# Antibody variants against DDX59

The target is human probable ATP-dependent RNA helicase DDX59.

Target sequence: NVRQIILWVEDPAKKKKLFEILNDKKLFKPPVLVFVDCKLGADLLSEAVQKITGLKSISIHSEKSQIERKNILKGLLEGDYEVVVSTGVLGRGLDLISVRLVVNFDMPSSMDEYVHQIGRVGRLGQNGTAITFINNNSKRLFWDIAKRVKPTGSILPPQLLNSP

Starting antibody Fv, numbered sequentially along each chain: VH: QVQLQESGPGLVKPSQTLSLTCTVSGYTFTDYWIHWVRQAPGQGLEWMGIIQPSGGHTSYAQKFKDRLTISKDTSKNQVVLTMTNMDPVDTATYYCARLHWDTYGEYFDYWGHGTLVTVSS VL: DIVMTQTPLSLPVTPGEPASISCRASQSVSHVLAWYQQKPGQAPRLLIYDASNRATGIPPRFSGSGYGTDFTLTINNIESEDAAYYFCQQRDNYPLTFGEGTKVEIK

Structure prediction before any mutation:
Amino acid sequence: NVRQIILWVEDPAKKKKLFEILNDKKLFKPPVLVFVDCKLGADLLSEAVQKITGLKSISIHSEKSQIERKNILKGLLEGDYEVVVSTGVLGRGLDLISVRLVVNFDMPSSMDEYVHQIGRVGRLGQNGTAITFINNNSKRLFWDIAKRVKPTGSILPPQLLNSP
Amino acid sequence: QVQLQESGPGLVKPSQTLSLTCTVSGYTFTDYWIHWVRQAPGQGLEWMGIIQPSGGHTSYAQKFKDRLTISKDTSKNQVVLTMTNMDPVDTATYYCARLHWDTYGEYFDYWGHGTLVTVSS
Amino acid sequence: DIVMTQTPLSLPVTPGEPASISCRASQSVSHVLAWYQQKPGQAPRLLIYDASNRATGIPPRFSGSGYGTDFTLTINNIESEDAAYYFCQQRDNYPLTFGEGTKVEIK
Repeated sequence: NVRQIILWVEDPAKKKKLFEILNDKKLFKPPVLVFVDCKLGADLLSEAVQKITGLKSISIHSEKSQIERKNILKGLLEGDYEVVVSTGVLGRGLDLISVRLVVNFDMPSSMDEYVHQIGRVGRLGQNGTAITFINNNSKRLFWDIAKRVKPTGSILPPQLLNSP
Repeated sequence: QVQLQESGPGLVKPSQTLSLTCTVSGYTFTDYWIHWVRQAPGQGLEWMGIIQPSGGHTSYAQKFKDRLTISKDTSKNQVVLTMTNMDPVDTATYYCARLHWDTYGEYFDYWGHGTLVTVSS
Repeated sequence: DIVMTQTPLSLPVTPGEPASISCRASQSVSHVLAWYQQKPGQAPRLLIYDASNRATGIPPRFSGSGYGTDFTLTINNIESEDAAYYFCQQRDNYPLTFGEGTKVEIK
């Protein structure tokens, strides 16, 4: 019930690829949740999203108060924000969020976290999409990613399949 | 043409409050985040905090959280560092620096010349 | 906090020869690493951003490499004007942190 797309994207090209996704009328379905590793990266990327695409965007991470985080997630569901850029470990509040598109801008450090993040997509009877950017920095997880995604019929990047 | 300039007192007594101003020109003030970094004599660089001039969002290094405030005055193109309860160990040159960002990267492209603040009685 | 460790802390060099400075992060910072040059009495000057990209106006004898935890600044054909302090900085996570610096001196 979650379409999992894996894209090979080197770190310097990740921002451009994200903007292409957000401008693609077939893929972009707000609300959108974008996961990154870095708190400063979340702050900067959300500002870049708004500045470059015009979409209402904000960041969420542990340096924001619990009240702020709750209000941001509520705003995402109510349409005040079209895109929320989040670090991966948000705990209980994130468990309640269901979105149409998840972008793992940074591949999480474990498959357990990957499954949790893509689980934010989809509702009863609706399809959702999870797009994940991957490169050699996540080589440790390539086998696990292939094992999970290959049976779904999604085409995996050749760089992942040809990795020794 | 892009310029950042720190100004403020060169000497502060222990326990007093320091106020430094970073005045910017040559670009649209609200387009770029501003950081404060200090350097004790003969020592390395120490990041203190950041402000987003458009929205006023700030973040501080934990070491400074209880006594540091970074604020802005958009009408004057200024960012202000305020630090309470100064101690001789806070003697340093204080810099402001602009964070550039676009689709291809993020980096500190312009720094002020720095202002030396000595804390002694 | 992410600790950035530079080696060596002091580097005597001979003009015309290459030099390398290493920067190691206590945890991965991906490519989010910058190098700065600082001469006495001056503010830092950006040399390399995102590990390997030269900033505008920086001579091609400066190059950077690395990813994750291990980074290198290389200066080919050292010139006398390259005598300065050199710092790495990670921007991946708060607080932003700098290496201790490497003093490059002409022999």

All structures and binding outcomes here are computed predictions, and none comes from an experiment.

## Mutant 1

Q: What happens with asparagine in place of VH Gln52 (CDR-H2) and aspartate in place of VL Asn93 (CDR-L3)?

A: The pair is predicted to boost binding greatly and becomes the baseline. Both old side chains only grazed the target. Now VH Asn52 hydrogen-bonds to target Glu47, and VL Asp93 forms a salt bridge with target Lys39, despite the nearby negative charge of target Glu63. Either new bond could explain the gain.

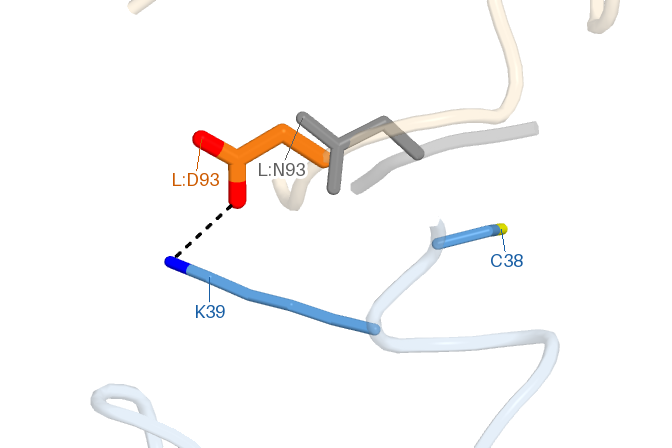
Aspartate in place of VL Asn93 near target Cys38 and Lys39, with the old side chain gray, the new one orange and target residues blue. These views use one predicted model apiece and draw its polar contacts as dashes; the discussion ignores those that don't recur across predictions.

## Mutant 2

Q: How does the design fare with tyrosine in place of VH Leu99 (CDR-H3), asparagine in place of VL His31 (CDR-L1) and leucine in place of VL Arg91 (CDR-L3)?

A: It scores far below the baseline. VH Leu99 rested against target Leu40 and Leu44, VL Arg91 against target Leu40, and VL His31 against target Asp11. Tyrosine may crowd the leucine patch, but the mutant cannot be placed reliably, so the cause is uncertain.

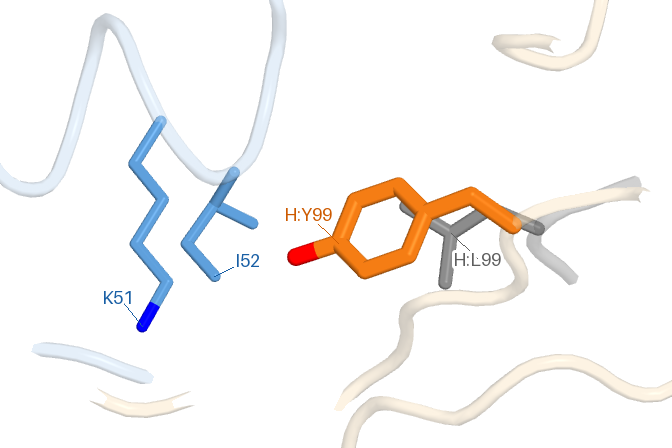
Tyrosine in place of VH Leu99 near target Lys51 and Ile52, with the old binder overlaid on the new pose.

## Mutant 3

Q: What about serine in place of VL Arg91 and asparagine in place of VL Asp93?

A: These replacements are predicted to diminish binding sharply. Serine is probably too short to reach target Leu40, and neutral asparagine cannot keep the salt bridge to target Lys39. With no dependable pose, both explanations are inferences from the old contacts.

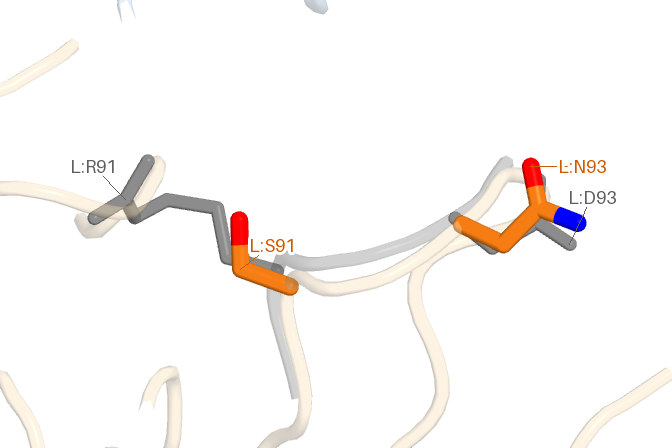
Serine in place of VL Arg91 and asparagine in place of VL Asp93, with the old binder overlaid on the new pose.

## Mutant 4

Q: What follows from histidine in place of VH Ser59 (CDR-H2), threonine in place of VH Trp101 (CDR-H3) and lysine in place of VL His31?

A: The mutant scores below the baseline. VH His59 gains a hydrogen bond to target Asp43, and VL Lys31 a salt bridge to target Asp11. However, tryptophan covered the target's helical residues Lys15, Phe19, Leu44 and Ala48, a surface that threonine hardly reaches. The lost packing probably outweighs the polar gains.

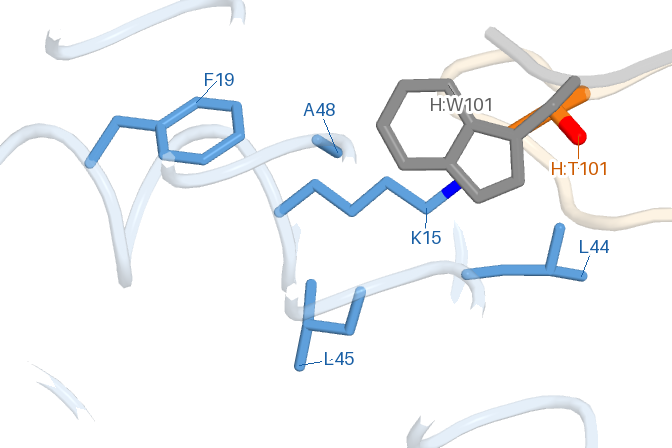
Threonine in place of VH Trp101, with target Lys15, Phe19, Leu44, Leu45 and Ala48.

## Mutant 5

Q: What does glutamate in place of VH Trp101 do on its own?

A: It is predicted to diminish binding. Glutamate forms a salt bridge with target Lys15 but gives up the indole ring's broad packing. This single replacement suggests that covering the largely nonpolar patch is worth more than another charge pair.

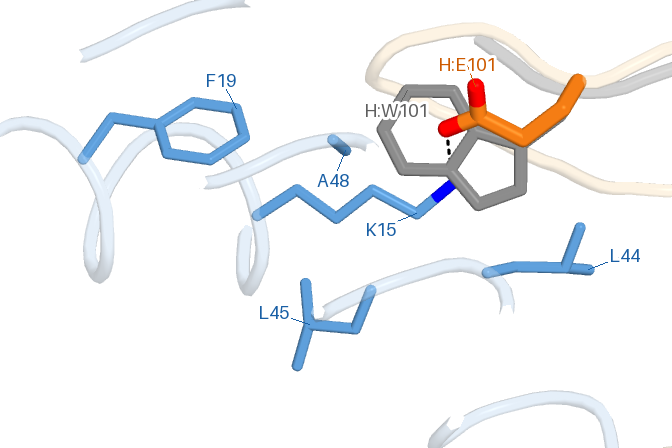
Glutamate in place of VH Trp101, with target Lys15, Phe19, Leu44, Leu45 and Ala48.

## Mutant 6

Q: How does a mutant with glutamate in place of VL Ser30 (CDR-L1) and asparagine in place of VL Asp93 compare?

A: It scores far below the baseline, and its pose is unreliable. Serine lay at the edge of target Asp37, which might repel glutamate. As in mutant 3, the charge that paired with target Lys39 is removed, which points to a role for VL Asp93 without isolating it.

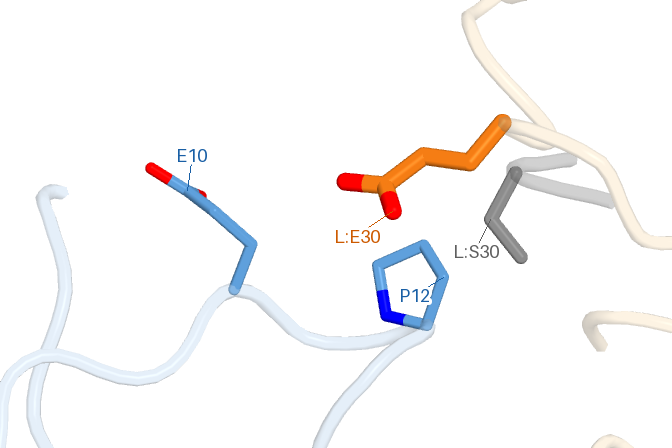
Glutamate in place of VL Ser30 near target Glu10 and Pro12, with the old binder overlaid on the new pose.

## Mutant 7

Q: What comes of phenylalanine in place of VH Thr103 (CDR-H3), arginine in place of VL His31 and serine in place of VL Asp92 (CDR-L3)?

A: Together they score far above the baseline, and all three are carried forward. Where threonine made little contact, VH Phe103 lies against target Lys15, Lys16, Phe19 and Ile52, whose nonpolar portions suit an aromatic ring. VL Arg31 adds a salt bridge to the existing packing on target Asp11. VL Ser92 keeps the backbone hydrogen bond to target Lys39. The ring and the charge pair are plausible contributors, though their shares are unknown.

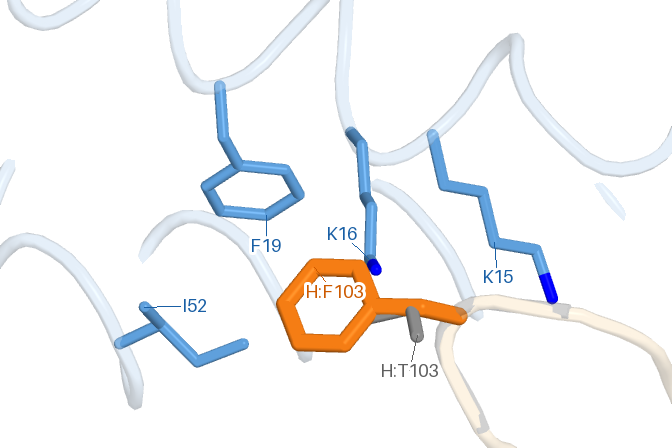
Phenylalanine in place of VH Thr103, with target Lys15, Lys16, Phe19 and Ile52.

## Mutant 8

Q: What is the effect of arginine in place of VL Val32 (CDR-L1)?

A: Predicted binding is about unchanged, so the baseline stays. Arginine touches target Cys38 as valine did and adds salt bridges to target Asp37 and Asp106. Meanwhile, VH Phe103, Gly105 and Glu106 lose contacts with target Lys15, which may cancel the benefit.

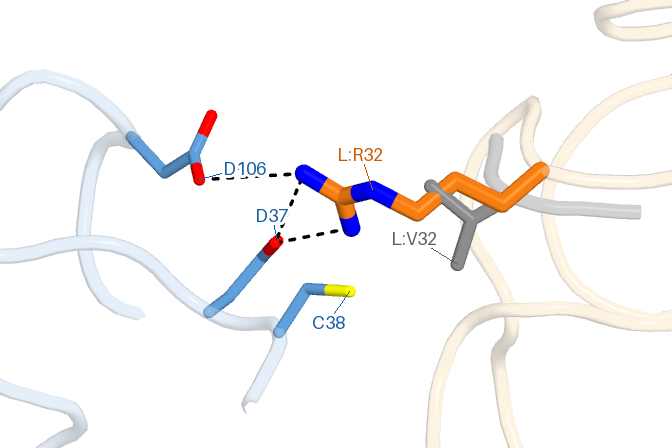
Arginine in place of VL Val32, with target Asp37, Cys38 and Asp106.

## Mutant 9

Q: What happens with valine in place of VH Asn52 and histidine in place of VL Arg31?

A: The combination is predicted to diminish binding greatly. Valine's side chain cannot hydrogen-bond to target Glu47, and VH Trp33 loses its bond to that residue too. Histidine still meets target Asp11, but with a hydrogen bond instead of a salt bridge. Poorer pairing with either acid could be responsible.

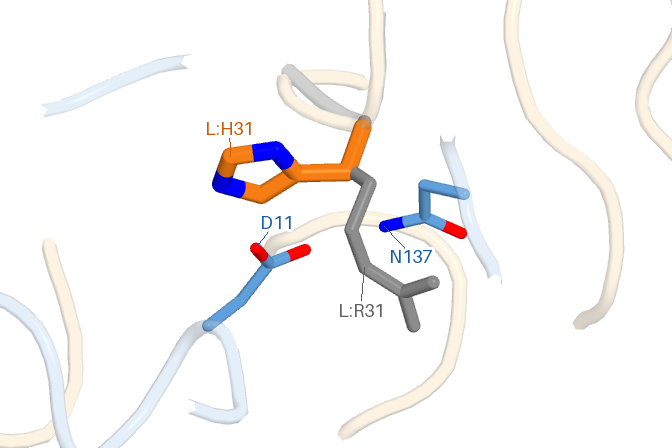
Histidine in place of VL Arg31, with target Asp11 and Asn137.

## Mutant 10

Q: What about glutamine in place of VH Glu106 (CDR-H3), again with histidine in place of VL Arg31?

A: This mutant scores far below the baseline. VH Glu106 paired with target Lys15 and touched target Leu44, while VL Arg31 paired with target Asp11. Largely neutral replacements would forfeit both salt bridges, although the modelled complex is too uncertain to confirm that explanation.

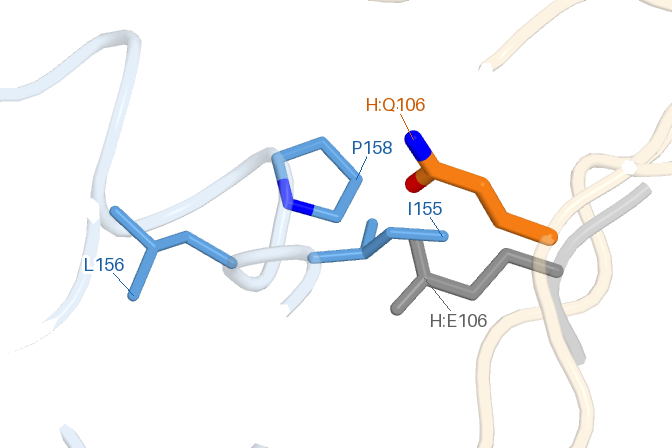
Glutamine in place of VH Glu106 near target Ile155, Leu156 and Pro158, with the old binder overlaid on the new pose.

## Mutant 11

Q: How does histidine in place of VL Arg31 fare alongside phenylalanine in place of VL Val32?

A: The pair scores about level with the baseline and is not kept. Histidine trades the salt bridge to target Asp11 for a hydrogen bond, while phenylalanine extends valine's packing from target Cys38 to Asp37. The ring may compensate, or losing arginine may cost little. Either way, histidine alone need not explain mutants 9 and 10.

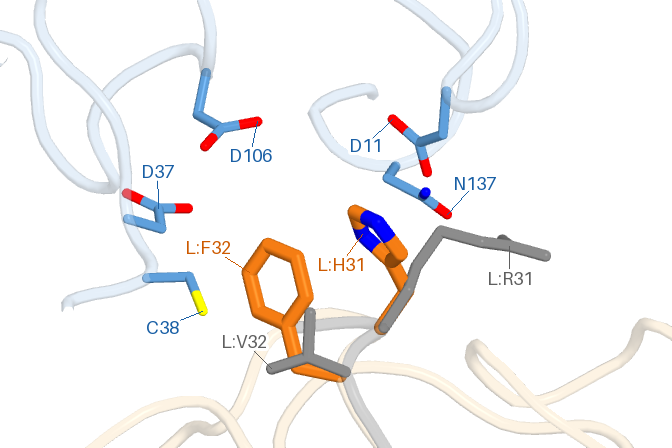
Histidine in place of VL Arg31 and phenylalanine in place of VL Val32, with target Asp11, Asp37, Cys38, Asp106 and Asn137.

## Mutant 12

Q: What follows from lysine in place of VH Asn52 and histidine in place of VL Tyr94 (CDR-L3)?

A: Binding is predicted to diminish steeply, and no trustworthy pose emerges. Tyrosine lay against target Lys39, Leu40 and Glu63 and hydrogen-bonded to target Asp43, a span that histidine may not cover. Lysine complements target Glu47 in charge but may be too long for asparagine's site.

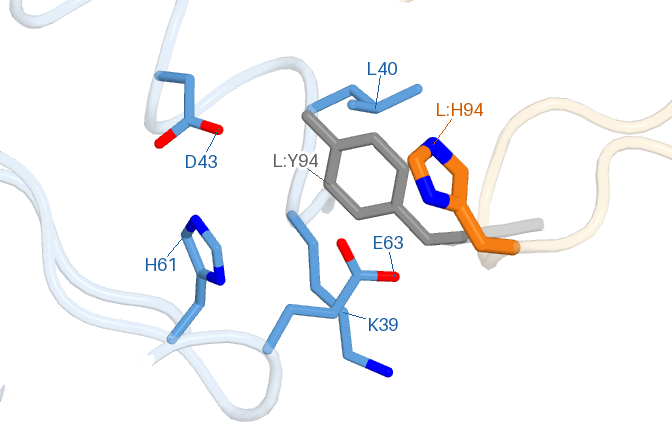
Histidine in place of VL Tyr94, with target Lys39, Leu40, Asp43, His61 and Glu63.

## Mutant 13

Q: What comes of serine in place of VH Tyr104 (CDR-H3) and tyrosine in place of VL Val32?

A: The mutant scores slightly above the baseline and replaces it. VL Tyr32 keeps valine's contact with target Cys38, adds packing on target Asp37, and hydrogen-bonds to target Asp37 and Asp106. VH Ser104 gives up a hydrogen bond and packing with target Lys16. The small margin may reflect a trade between the two sites.

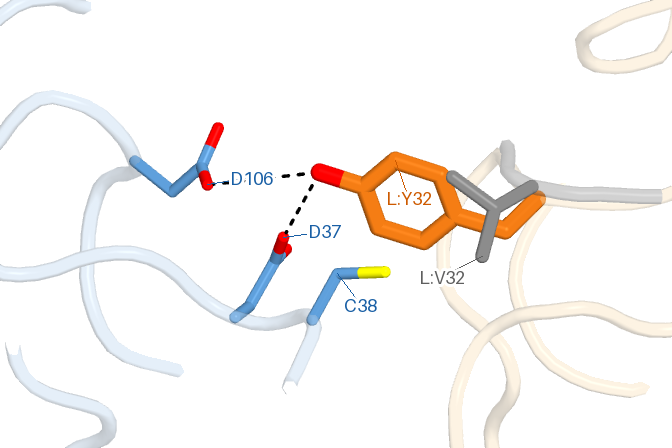
Tyrosine in place of VL Val32, with target Asp37, Cys38 and Asp106.

## Mutant 14

Q: What is the effect of tyrosine in place of VH Trp33 (CDR-H1) and aspartate in place of VH Leu99?

A: The result scores far below the baseline. Both original residues covered target Leu40 and Leu44, and tryptophan also hydrogen-bonded to target Glu47. A smaller ring and a charge probably suit this nonpolar patch poorly, though the new contacts cannot be read with confidence.

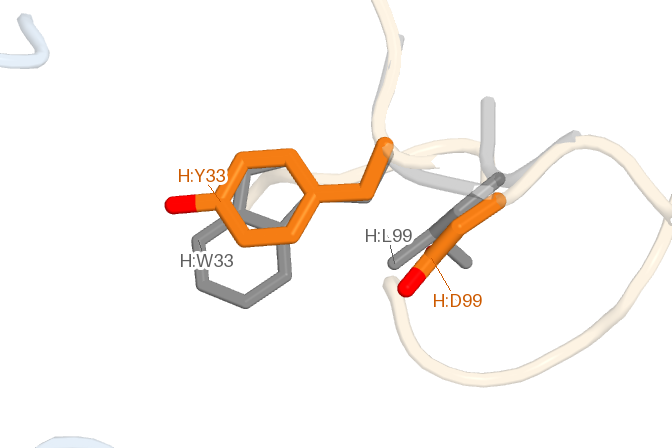
Tyrosine in place of VH Trp33 and aspartate in place of VH Leu99, with the old binder overlaid on the new pose.

## What the predictions favor

The best design is mutant 13, which also carries the replacements of mutants 1 and 7. It scores far above the start, with a confidently modelled interface.

Final sequence: VH: QVQLQESGPGLVKPSQTLSLTCTVSGYTFTDYWIHWVRQAPGQGLEWMGIINPSGGHTSYAQKFKDRLTISKDTSKNQVVLTMTNMDPVDTATYYCARLHWDFSGEYFDYWGHGTLVTVSS VL: DIVMTQTPLSLPVTPGEPASISCRASQSVSRYLAWYQQKPGQAPRLLIYDASNRATGIPPRFSGSGYGTDFTLTINNIESEDAAYYFCQQRSDYPLTFGEGTKVEIK

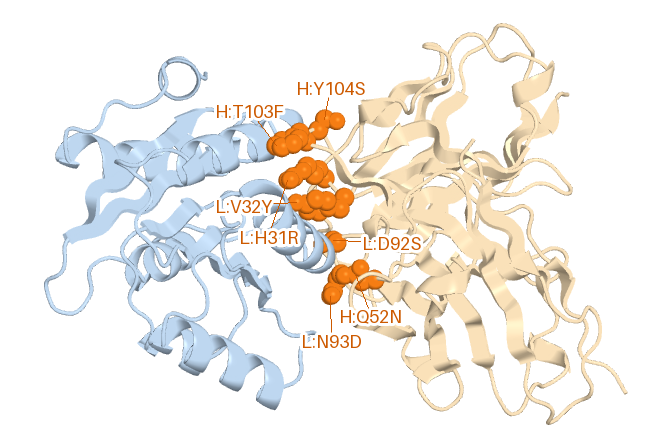
The final complex, with the target pale blue, the binder pale orange and side chains that differ from the start as orange spheres.

Against the target's helices, the predictions favor large nonpolar side chains: VH Trp33 and Leu99 over target Leu40 and Leu44, and VH Trp101 and Phe103 across target Lys15, Phe19, Ala48 and Ile52.

Around that core, they favor matched polar partners. Acidic VH Asp31, VH Glu106 and VL Asp93 meet target Lys51, Lys15 and Lys39 respectively, while basic VL Arg31 meets target Asp11. VH Asn52 supplies a short hydrogen-bond donor for target Glu47. VL Tyr32 and Tyr94 combine packing on target loops with hydrogen bonds to target aspartates.

The predictions argue against shrinking the core residues, putting charge among them or removing the polar partners, and extra salt bridges alone do not assure a gain. Most of these preferences are inferred from contacts and combined replacements, with VH Trp101 the most directly supported.